# Designing a nanobody against a Strongyloides venom protein

Target, a venom protein from Strongyloides: MKYFVLLYTLFFTILEYIHAQGQVIPLERFRRLNTNNPVVRRWAREGIAVLEQQRNRTFVLVRVVSADARYELDASGTERVRRRVDSDARRVNCNRPGGCIREVFTVILKYFNGTQIINVI

Starting nanobody, numbered sequentially along the chain: EVQLVESGGGTVQPGGSLRLSCEVSGTTLRILSMGWDRQAPGKQRELVATIYKLGITYYADSVKGRFAISRDKDKNTVYLEMNNLKPEDTAVYYCDVLLDDEATGELDRSWGQGTQVTVSS

In silico complex, binder last:
């Protein structure tokens, strides 16, 4: 009984350690970016391209709502910059009174070593 | 453009100590990390230590417990305290800096000219 409980506890501790291997380590607090910066607006448009593929629809960027960035380490110890761009977009070609509804989406960009991974949520 | 000036290298007997320093100038870009690499004759350059914001540091396993990296709060200067030096620590030591170019969204890493550390009896 004692050894079984001890082994069970060690197993869960090892499992928690394995999960922690996937954690991101922040190297600074999120820092606000200028939403009028052309590069930030470009990232928003890149997010629209991803959104269009996901939804099979055409969108227009209305504006960048907010943006921030944080230098961090991923679980493997790789340095990267996480960028978050909250964007206001509108679907086109809506046949309804009042036109297309505006949507807010967040572009997540993970940049390291000349490579950028883009997710939209 | 950005300039990194290393100093503090030299020749020391095994078990001795040295303090390297590196001053970063000629840039207004935000510094994300500062650190030290080394290259021994006939070997590839390797990461030795890095200091990040929030007091977070990284050390190669071969130097843990012997080397200490630190940064001047008021200057763009990084230090490497090297204690209990061994012949295998003989190398050219390079200061490195990672810069954040917010205008382009790119990260730029730069290295100094290097300073020789020799550990011999």
């Amino acid at each position: 009984m004692k050894y079984f409980v001890l082994l069970y506890t060690l197993f869960f501790t090892i499992l928690e350690y394995i999960h922690a291997q996937g954690q991101v380590i922040p190297l600074e607090r999120f820092r606000r970016l200028n939403t009028n910066n052309p590069v930030v607006r470009r990232w928003a448009r890149e997010g629209i391209a991803v959104l269009e593929q996901q939804r099979n629809r055409t969108f227009v960027l209305v504006r960048v709502v907010s943006a921030d960035a944080r230098y961090e380490l991923d679980a493997s110890g790789t340095e990267r910059v996480r960028r978050r761009v909250d964007s206001d977009a509108r679907r086109v070609n809506c046949n309804r009174p009042g036109g297309c509804i505006r949507e807010v989406f967040t572009v997540i960009l993970k940049y390291f070593n000349g490579t950028q991974i883009i997710n939209v949520i | 453009e950005v300039q990194l000036v290393e100093s503090g290298g030299g020749t020391v007997q095994p078990g001795g100590s040295l303090r390297l320093s590196c001053e970063v100038s000629g840039t207004t870009l935000r510094i994300l990390s500062m650190g030290w690499d080394r290259q021994a004759p006939g070997k590839q350059r390797e990461l030795v230590a890095t200091i990040y914001k929030l007091g977070i540091t990284y050390y190669a396993d071969s130097v843990k417990g012997r080397f200490a990296i630190s940064r001047d709060k008021d200057k763009n200067t990084v230090y490497l305290e090297m204690n209990n030096l061994k012949p295998e620590d003989t190398a050219v030591y390079y200061c490195d800096v990672l810069l954040d170019d917010e205008a382009t969204g790119e990260l730029d890493r730069s290295w100094g000219q290097g300073t020789q550390v020799t550990v011999s009896s």

All structures and binding effects here are computed predictions, not measurements.

## T57I and T104G

Would T57I and T104G make the complex more or less stable?

Less stable, by prediction, so the starting nanobody remains the current lead. Its Thr57 in CDR2 has no lasting target contact, and Thr104 in CDR3 only grazes the target's helical Val39 and Arg42. The mutant has no reliable pose. Glycine may loosen CDR3, but these sparse contacts do not explain the loss.

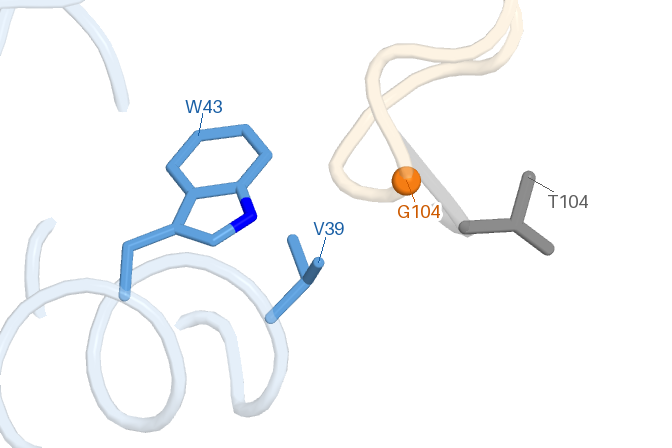
T104G overlaid on the earlier pose near target Val39 and Trp43, with old side chains gray, new ones orange and target residues blue. Only one of the repeated predictions is pictured each time, with dashes for its possible hydrogen bonds; only those that persist from model to model count as bonds in the text.

## Y52F and E106I

Do Y52F and E106I give the target a stronger partner?

No, an equivalent one is predicted, and neither is kept. In CDR2, Phe52 packs against target Leu27, Tyr71, Leu73 and Glu79 just as tyrosine does, suggesting the hydroxyl is dispensable. In CDR3, Ile106 trades glutamate's hydrogen bond to target Tyr111 for packing against it. The binder's Thr104 gains a backbone hydrogen bond with target Arg42.

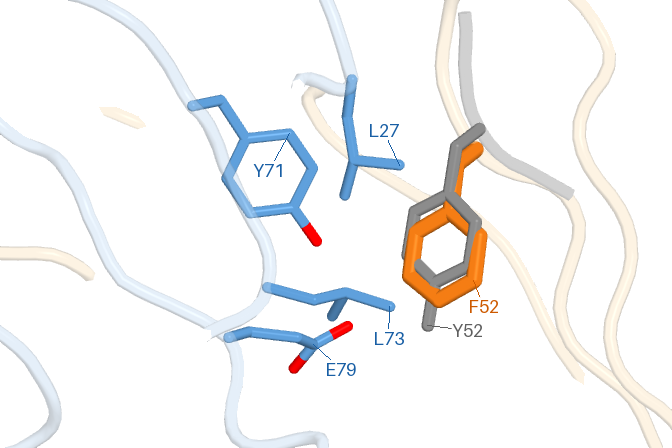
Y52F with target Leu27, Tyr71, Leu73 and Glu79.

## T104W and E106F

Are T104W and E106F worth making?

Probably not; binding is predicted to fall. Two bulky rings enter CDR3, and phenylalanine cannot repeat Glu106's hydrogen bond to target Tyr111. The mutant cannot be placed with confidence, so crowding is only a guess.

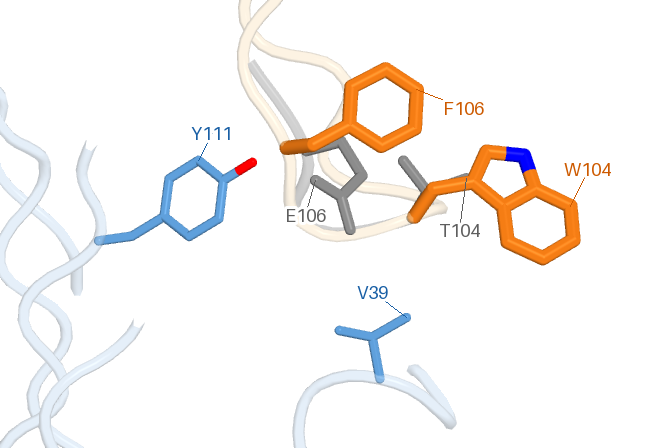
E106F and T104W with target Val39 and Tyr111.

## S33H, L54V and L107P

Is binding diminished with S33H, L54V and L107P?

Yes, greatly, according to the prediction. In the current lead, Ser33 in CDR1 brushes target Tyr71, Leu54 in CDR2 rests on target Leu27 and Glu28, and Leu107 in CDR3 covers target Val81 and Tyr111. No dependable pose emerges. Proline could distort CDR3 and sacrifice hydrophobic packing, though any of the three may contribute.

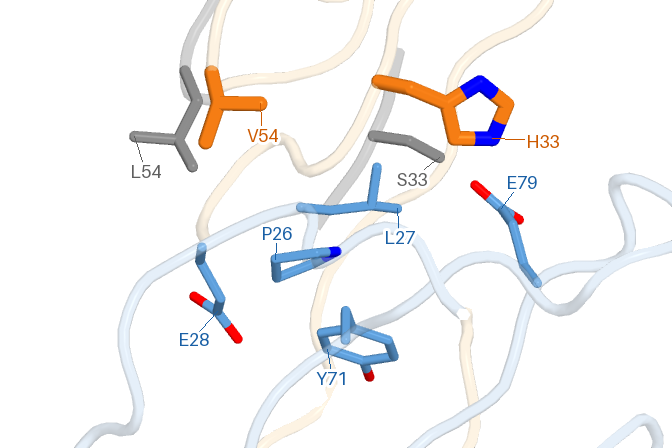
L54V and S33H with target Pro26, Leu27, Glu28, Tyr71 and Glu79.

## L32F and T104M

Is binding lost with L32F and T104M?

Yes, a steep decline is predicted, with no convincing pose. The binder's Leu32 in CDR1 packs against Tyr71 on a target strand, where a larger, rigid ring may not fit. Methionine's effect at the lightly touching position 104 cannot be separated out.

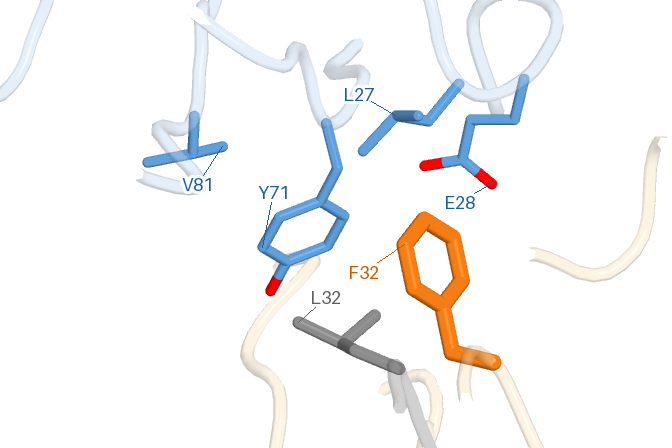
L32F with target Leu27, Glu28, Tyr71 and Val81.

## R30H and Y52V

Would R30H and Y52V make the complex more or less stable?

Much less stable, the prediction says, and the pose is uncertain. The binder's Arg30 in CDR1 forms a salt bridge with target Glu28, which a short, mostly neutral histidine is unlikely to maintain. Valine is probably too small to span the patch under the binder's Tyr52.

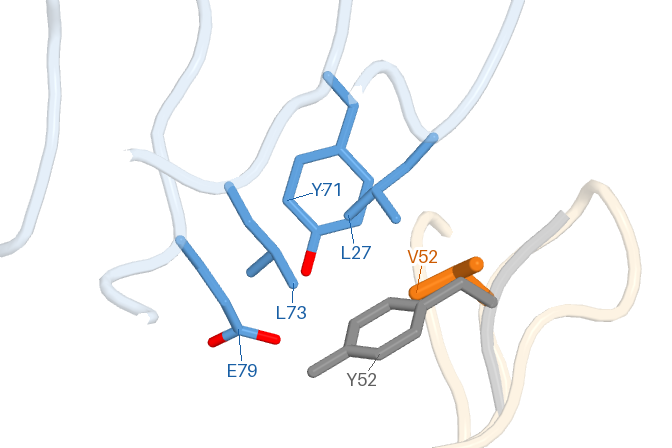
Y52V overlaid on the earlier pose with target Leu27, Tyr71, Leu73 and Glu79.

## K53F, I56M and G105D

Do K53F, I56M and G105D give the target a stronger partner?

No, a far weaker one is predicted, without a trustworthy pose. In CDR2, Lys53 lies against the target's acidic Glu28, while Ile56 skims target Ile25, Pro26 and Leu27. In CDR3, Gly105 makes a backbone hydrogen bond with target Arg83. Losing lysine's charge or crowding that close backbone approach could each hurt.

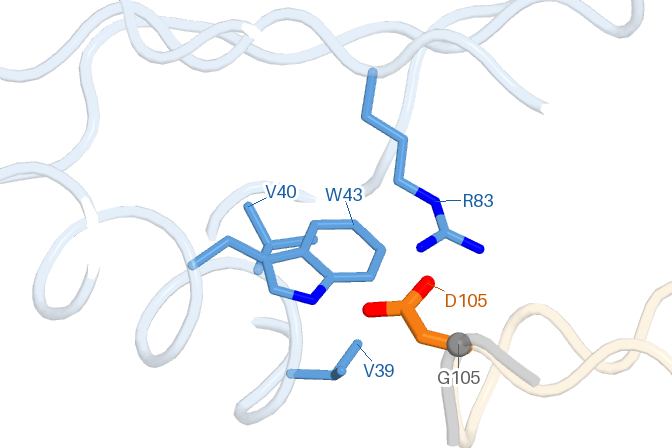
G105D overlaid on the earlier pose with target Val39, Val40, Trp43 and Arg83.

## S33P, K53Y and T104V

Are S33P, K53Y and T104V worth making?

Probably not; a large drop in binding is predicted, and the mutant's placement is unresolved. The binder's Ser33 and Thr104 have little contact to lose. Proline may strain CDR1, however, and tyrosine removes a positive charge beside target Glu28.

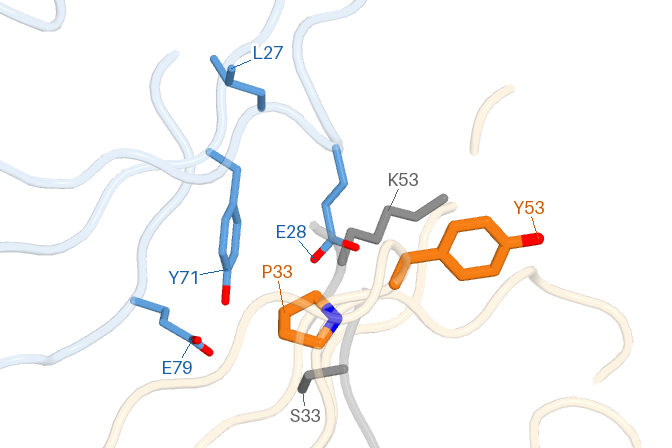
K53Y and S33P with target Leu27, Glu28, Tyr71 and Glu79.

## Y52F, T57I and T104K

Is binding diminished with Y52F, T57I and T104K?

No, it is predicted to be enhanced, and this mutant becomes the current lead. Phe52 preserves the ring's packing, Ile57 still has no steady contact, and Lys104 grazes target Val39 and Arg42 as threonine does. Elsewhere, the binder's Glu102 gains packing against target Leu33. These modest changes do not reveal which replacement helps.

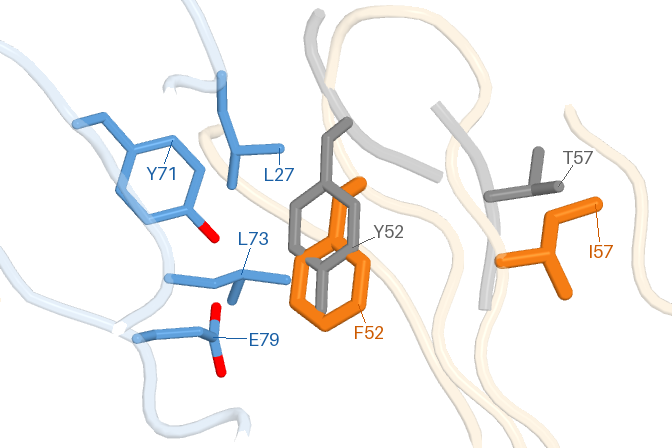
Y52F and T57I with target Leu27, Tyr71, Leu73 and Glu79.

## R30K and Y58K

Is binding lost with R30K and Y58K?

No, a gain is predicted, and both join the current lead. Lys30 still packs against target Arg31, shedding arginine's close like-charge encounter with it but also the salt bridge to target Glu28. In CDR2, where Tyr58 has no steady contact, Lys58 packs against target Leu73 and pairs with target Glu79, which loses its bridge to the binder's Arg109.

The binder's Lys53 also gains a backbone-to-backbone hydrogen bond with target Leu27, and its Leu54 reaches target Pro26. Better charge placement plausibly contributes, though neither replacement is tested alone.

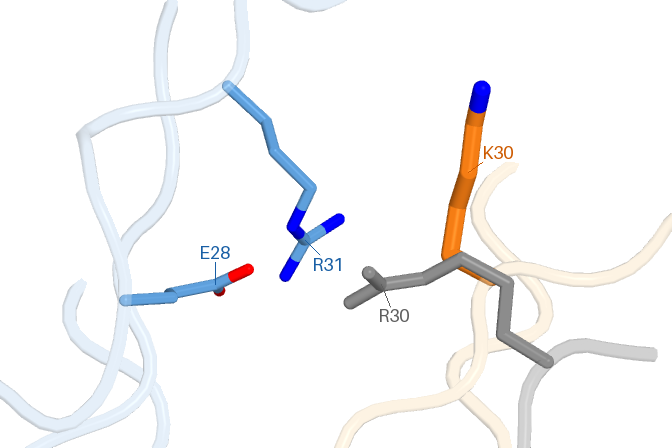
R30K with target Glu28 and Arg31.

## S33N and K53R

Would S33N and K53R make the complex more or less stable?

Less stable, as modelled, so neither is adopted. Asn33 adds a hydrogen bond to target Tyr71, and Arg53 forms a salt bridge with target Glu28. But the backbone bond to target Leu27 disappears, as do the binder's contacts from Leu54 to Pro26 and from Lys58 to Leu73 and Glu79. The new bonds apparently cannot repay this disruption of CDR2.

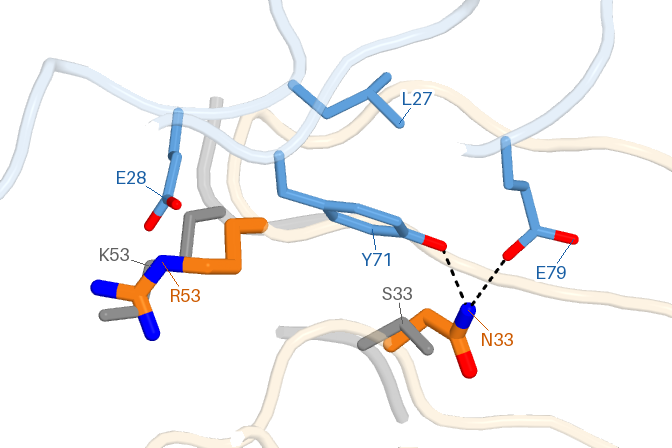
K53R and S33N with target Leu27, Glu28, Tyr71 and Glu79.

## K53R and L54P

Do K53R and L54P give the target a stronger partner?

No, the predicted partner is much weaker. Arg53 has no lasting contact. Pro54 keeps only packing against target Leu27, losing leucine's backbone bond to it and contacts with target Pro26 and Glu28. The binder's Lys58 again lets go, and its Asp100 stops packing against target Arg31. Salt bridges return from binder Lys30 to Glu28 and binder Arg109 to Glu79, but so does the like-charge encounter with target Arg31. CDR2 seems to lose much of its hold.

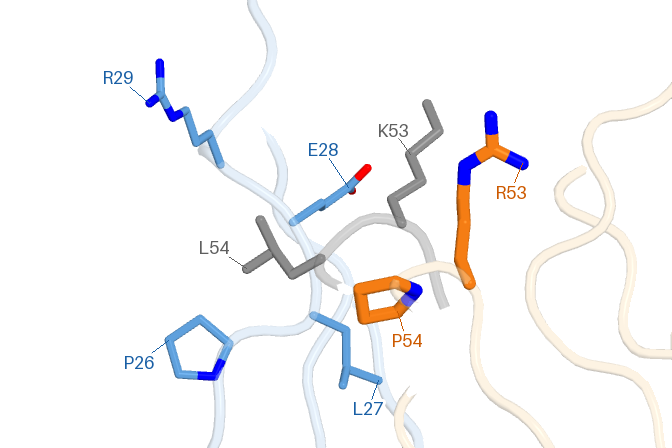
L54P and K53R with target Pro26, Leu27, Glu28 and Arg29.

## K53H, K58Y and G105Y

Are K53H, K58Y and G105Y worth making?

Probably not; binding is predicted to fall sharply, leaving no credible pose. The binder gives up two lysines, one beside target Glu28 and one paired with target Glu79. Tyrosine may also obstruct the backbone approach that the binder's Gly105 makes to target Arg83.

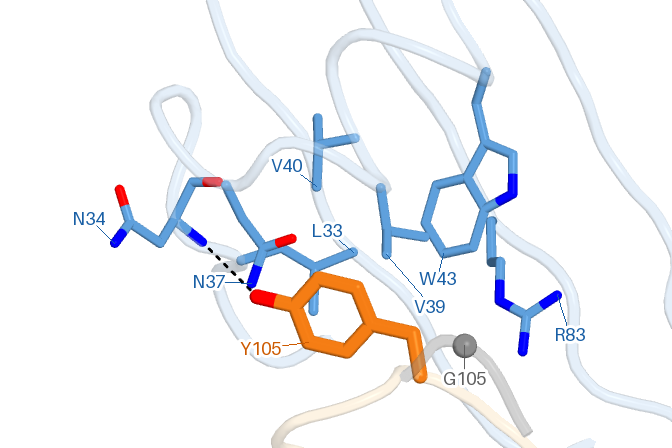
G105Y with target Leu33, Asn34, Asn37, Val39, Val40, Trp43 and Arg83.

## S33N and L54P

Is binding diminished with S33N and L54P?

No, the prediction is that it improves, making this the current lead. Unlike serine, Asn33 hydrogen-bonds to target Tyr71 and Glu79. Pro54 gives up steady contact altogether. The binder's Lys53 exchanges its Leu27 backbone bond and Glu28 packing for a hydrogen bond to the backbone of target Pro26. Binder Lys30 bridges to target Glu28, and target Leu73 packs against Phe52 while losing Lys58.

Both replacements fare poorly alongside K53R, which suggests that arginine is the liability in those mutants, although the pair may also depend on each other.

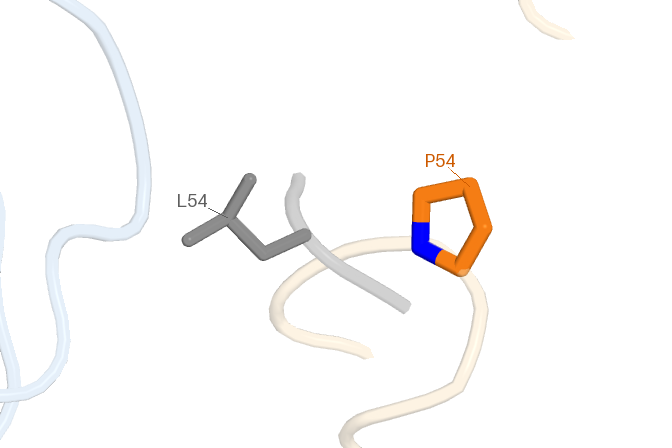
L54P with the old binder overlaid on the new pose, and no target residue near enough to draw.

## F52L and L98R

Is binding lost with F52L and L98R?

Yes, predicted binding declines heavily, and the lead is unchanged. Leu52 keeps target Leu27 and Leu73 but loses Tyr71 and Glu79. In CDR3, Arg98 retains target Phe112 and adds a hydrogen bond to target Asn113, but also leaves Tyr71. The pose shifts, and binder Ile56 parts from target Leu27. Uncovering Tyr71 at two positions is a likely cause.

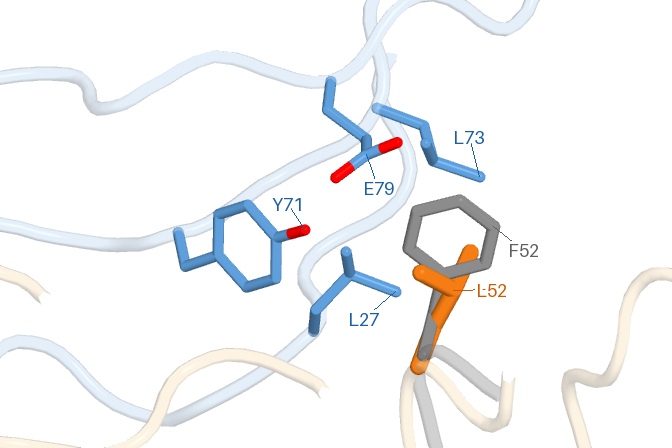
F52L with target Leu27, Tyr71, Leu73 and Glu79.

## K53R and L107F

Would K53R and L107F make the complex more or less stable?

Far less stable, by prediction, with no settled pose, and neither is kept. Arginine again replaces the binder's Lys53, which now holds target Pro26 and Leu27. The binder's Leu107 nestles against target Val81, Tyr111 and Phe112, where phenylalanine may be too bulky. Either could be responsible.

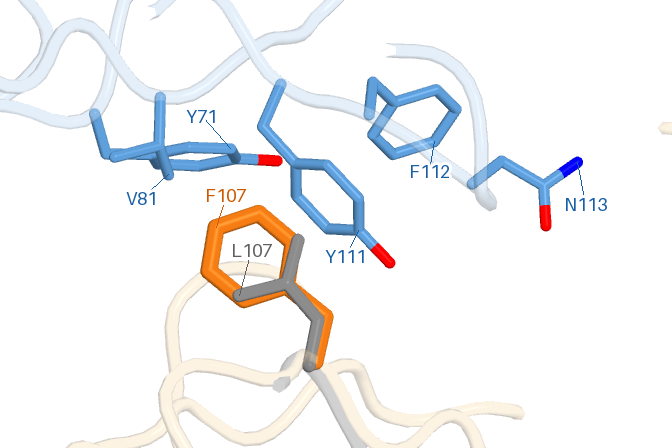
L107F with target Tyr71, Val81, Tyr111, Phe112 and Asn113.

## What the target wants

The best design carries R30K, S33N, Y52F, L54P, T57I, Y58K and T104K. It is predicted to bind far better than the start, with moderate confidence in its interface.

Final sequence: EVQLVESGGGTVQPGGSLRLSCEVSGTTLKILNMGWDRQAPGKQRELVATIFKPGIIKYADSVKGRFAISRDKDKNTVYLEMNNLKPEDTAVYYCDVLLDDEAKGELDRSWGQGTQVTVSS

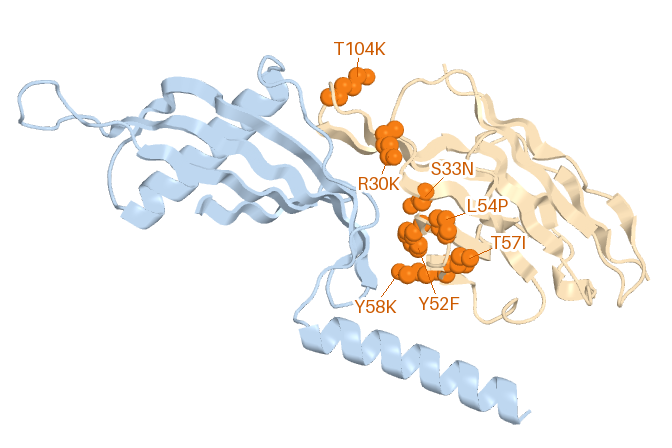
The final complex, with the target pale blue, the binder pale orange and changed side chains as orange spheres.

The predictions favor hydrophobic cover for the target's strands: an aromatic ring at binder position 52, and leucines at 32, 98 and 107 against target Tyr71, Val81, Tyr111 and Phe112. Binder Asn33 adds hydrogen bonds to target Tyr71 and Glu79.

Along the target's loops, they favor complementary charges, with binder Lys30 facing Glu28, and binder Asp100 and Glu102 facing Arg31. Backbone hydrogen bonds complete the interface: binder Lys53 and Lys58 reach the backbone at target Pro26 and Gly77, while the CDR3 backbone meets target Asn37 and Arg83.

They disfavor mutants that shrink the binder's ring at 52, put rings at 32 or 107, or replace Leu98, Lys53 or Gly105. Since every mutant combines replacements, these warnings remain inferences.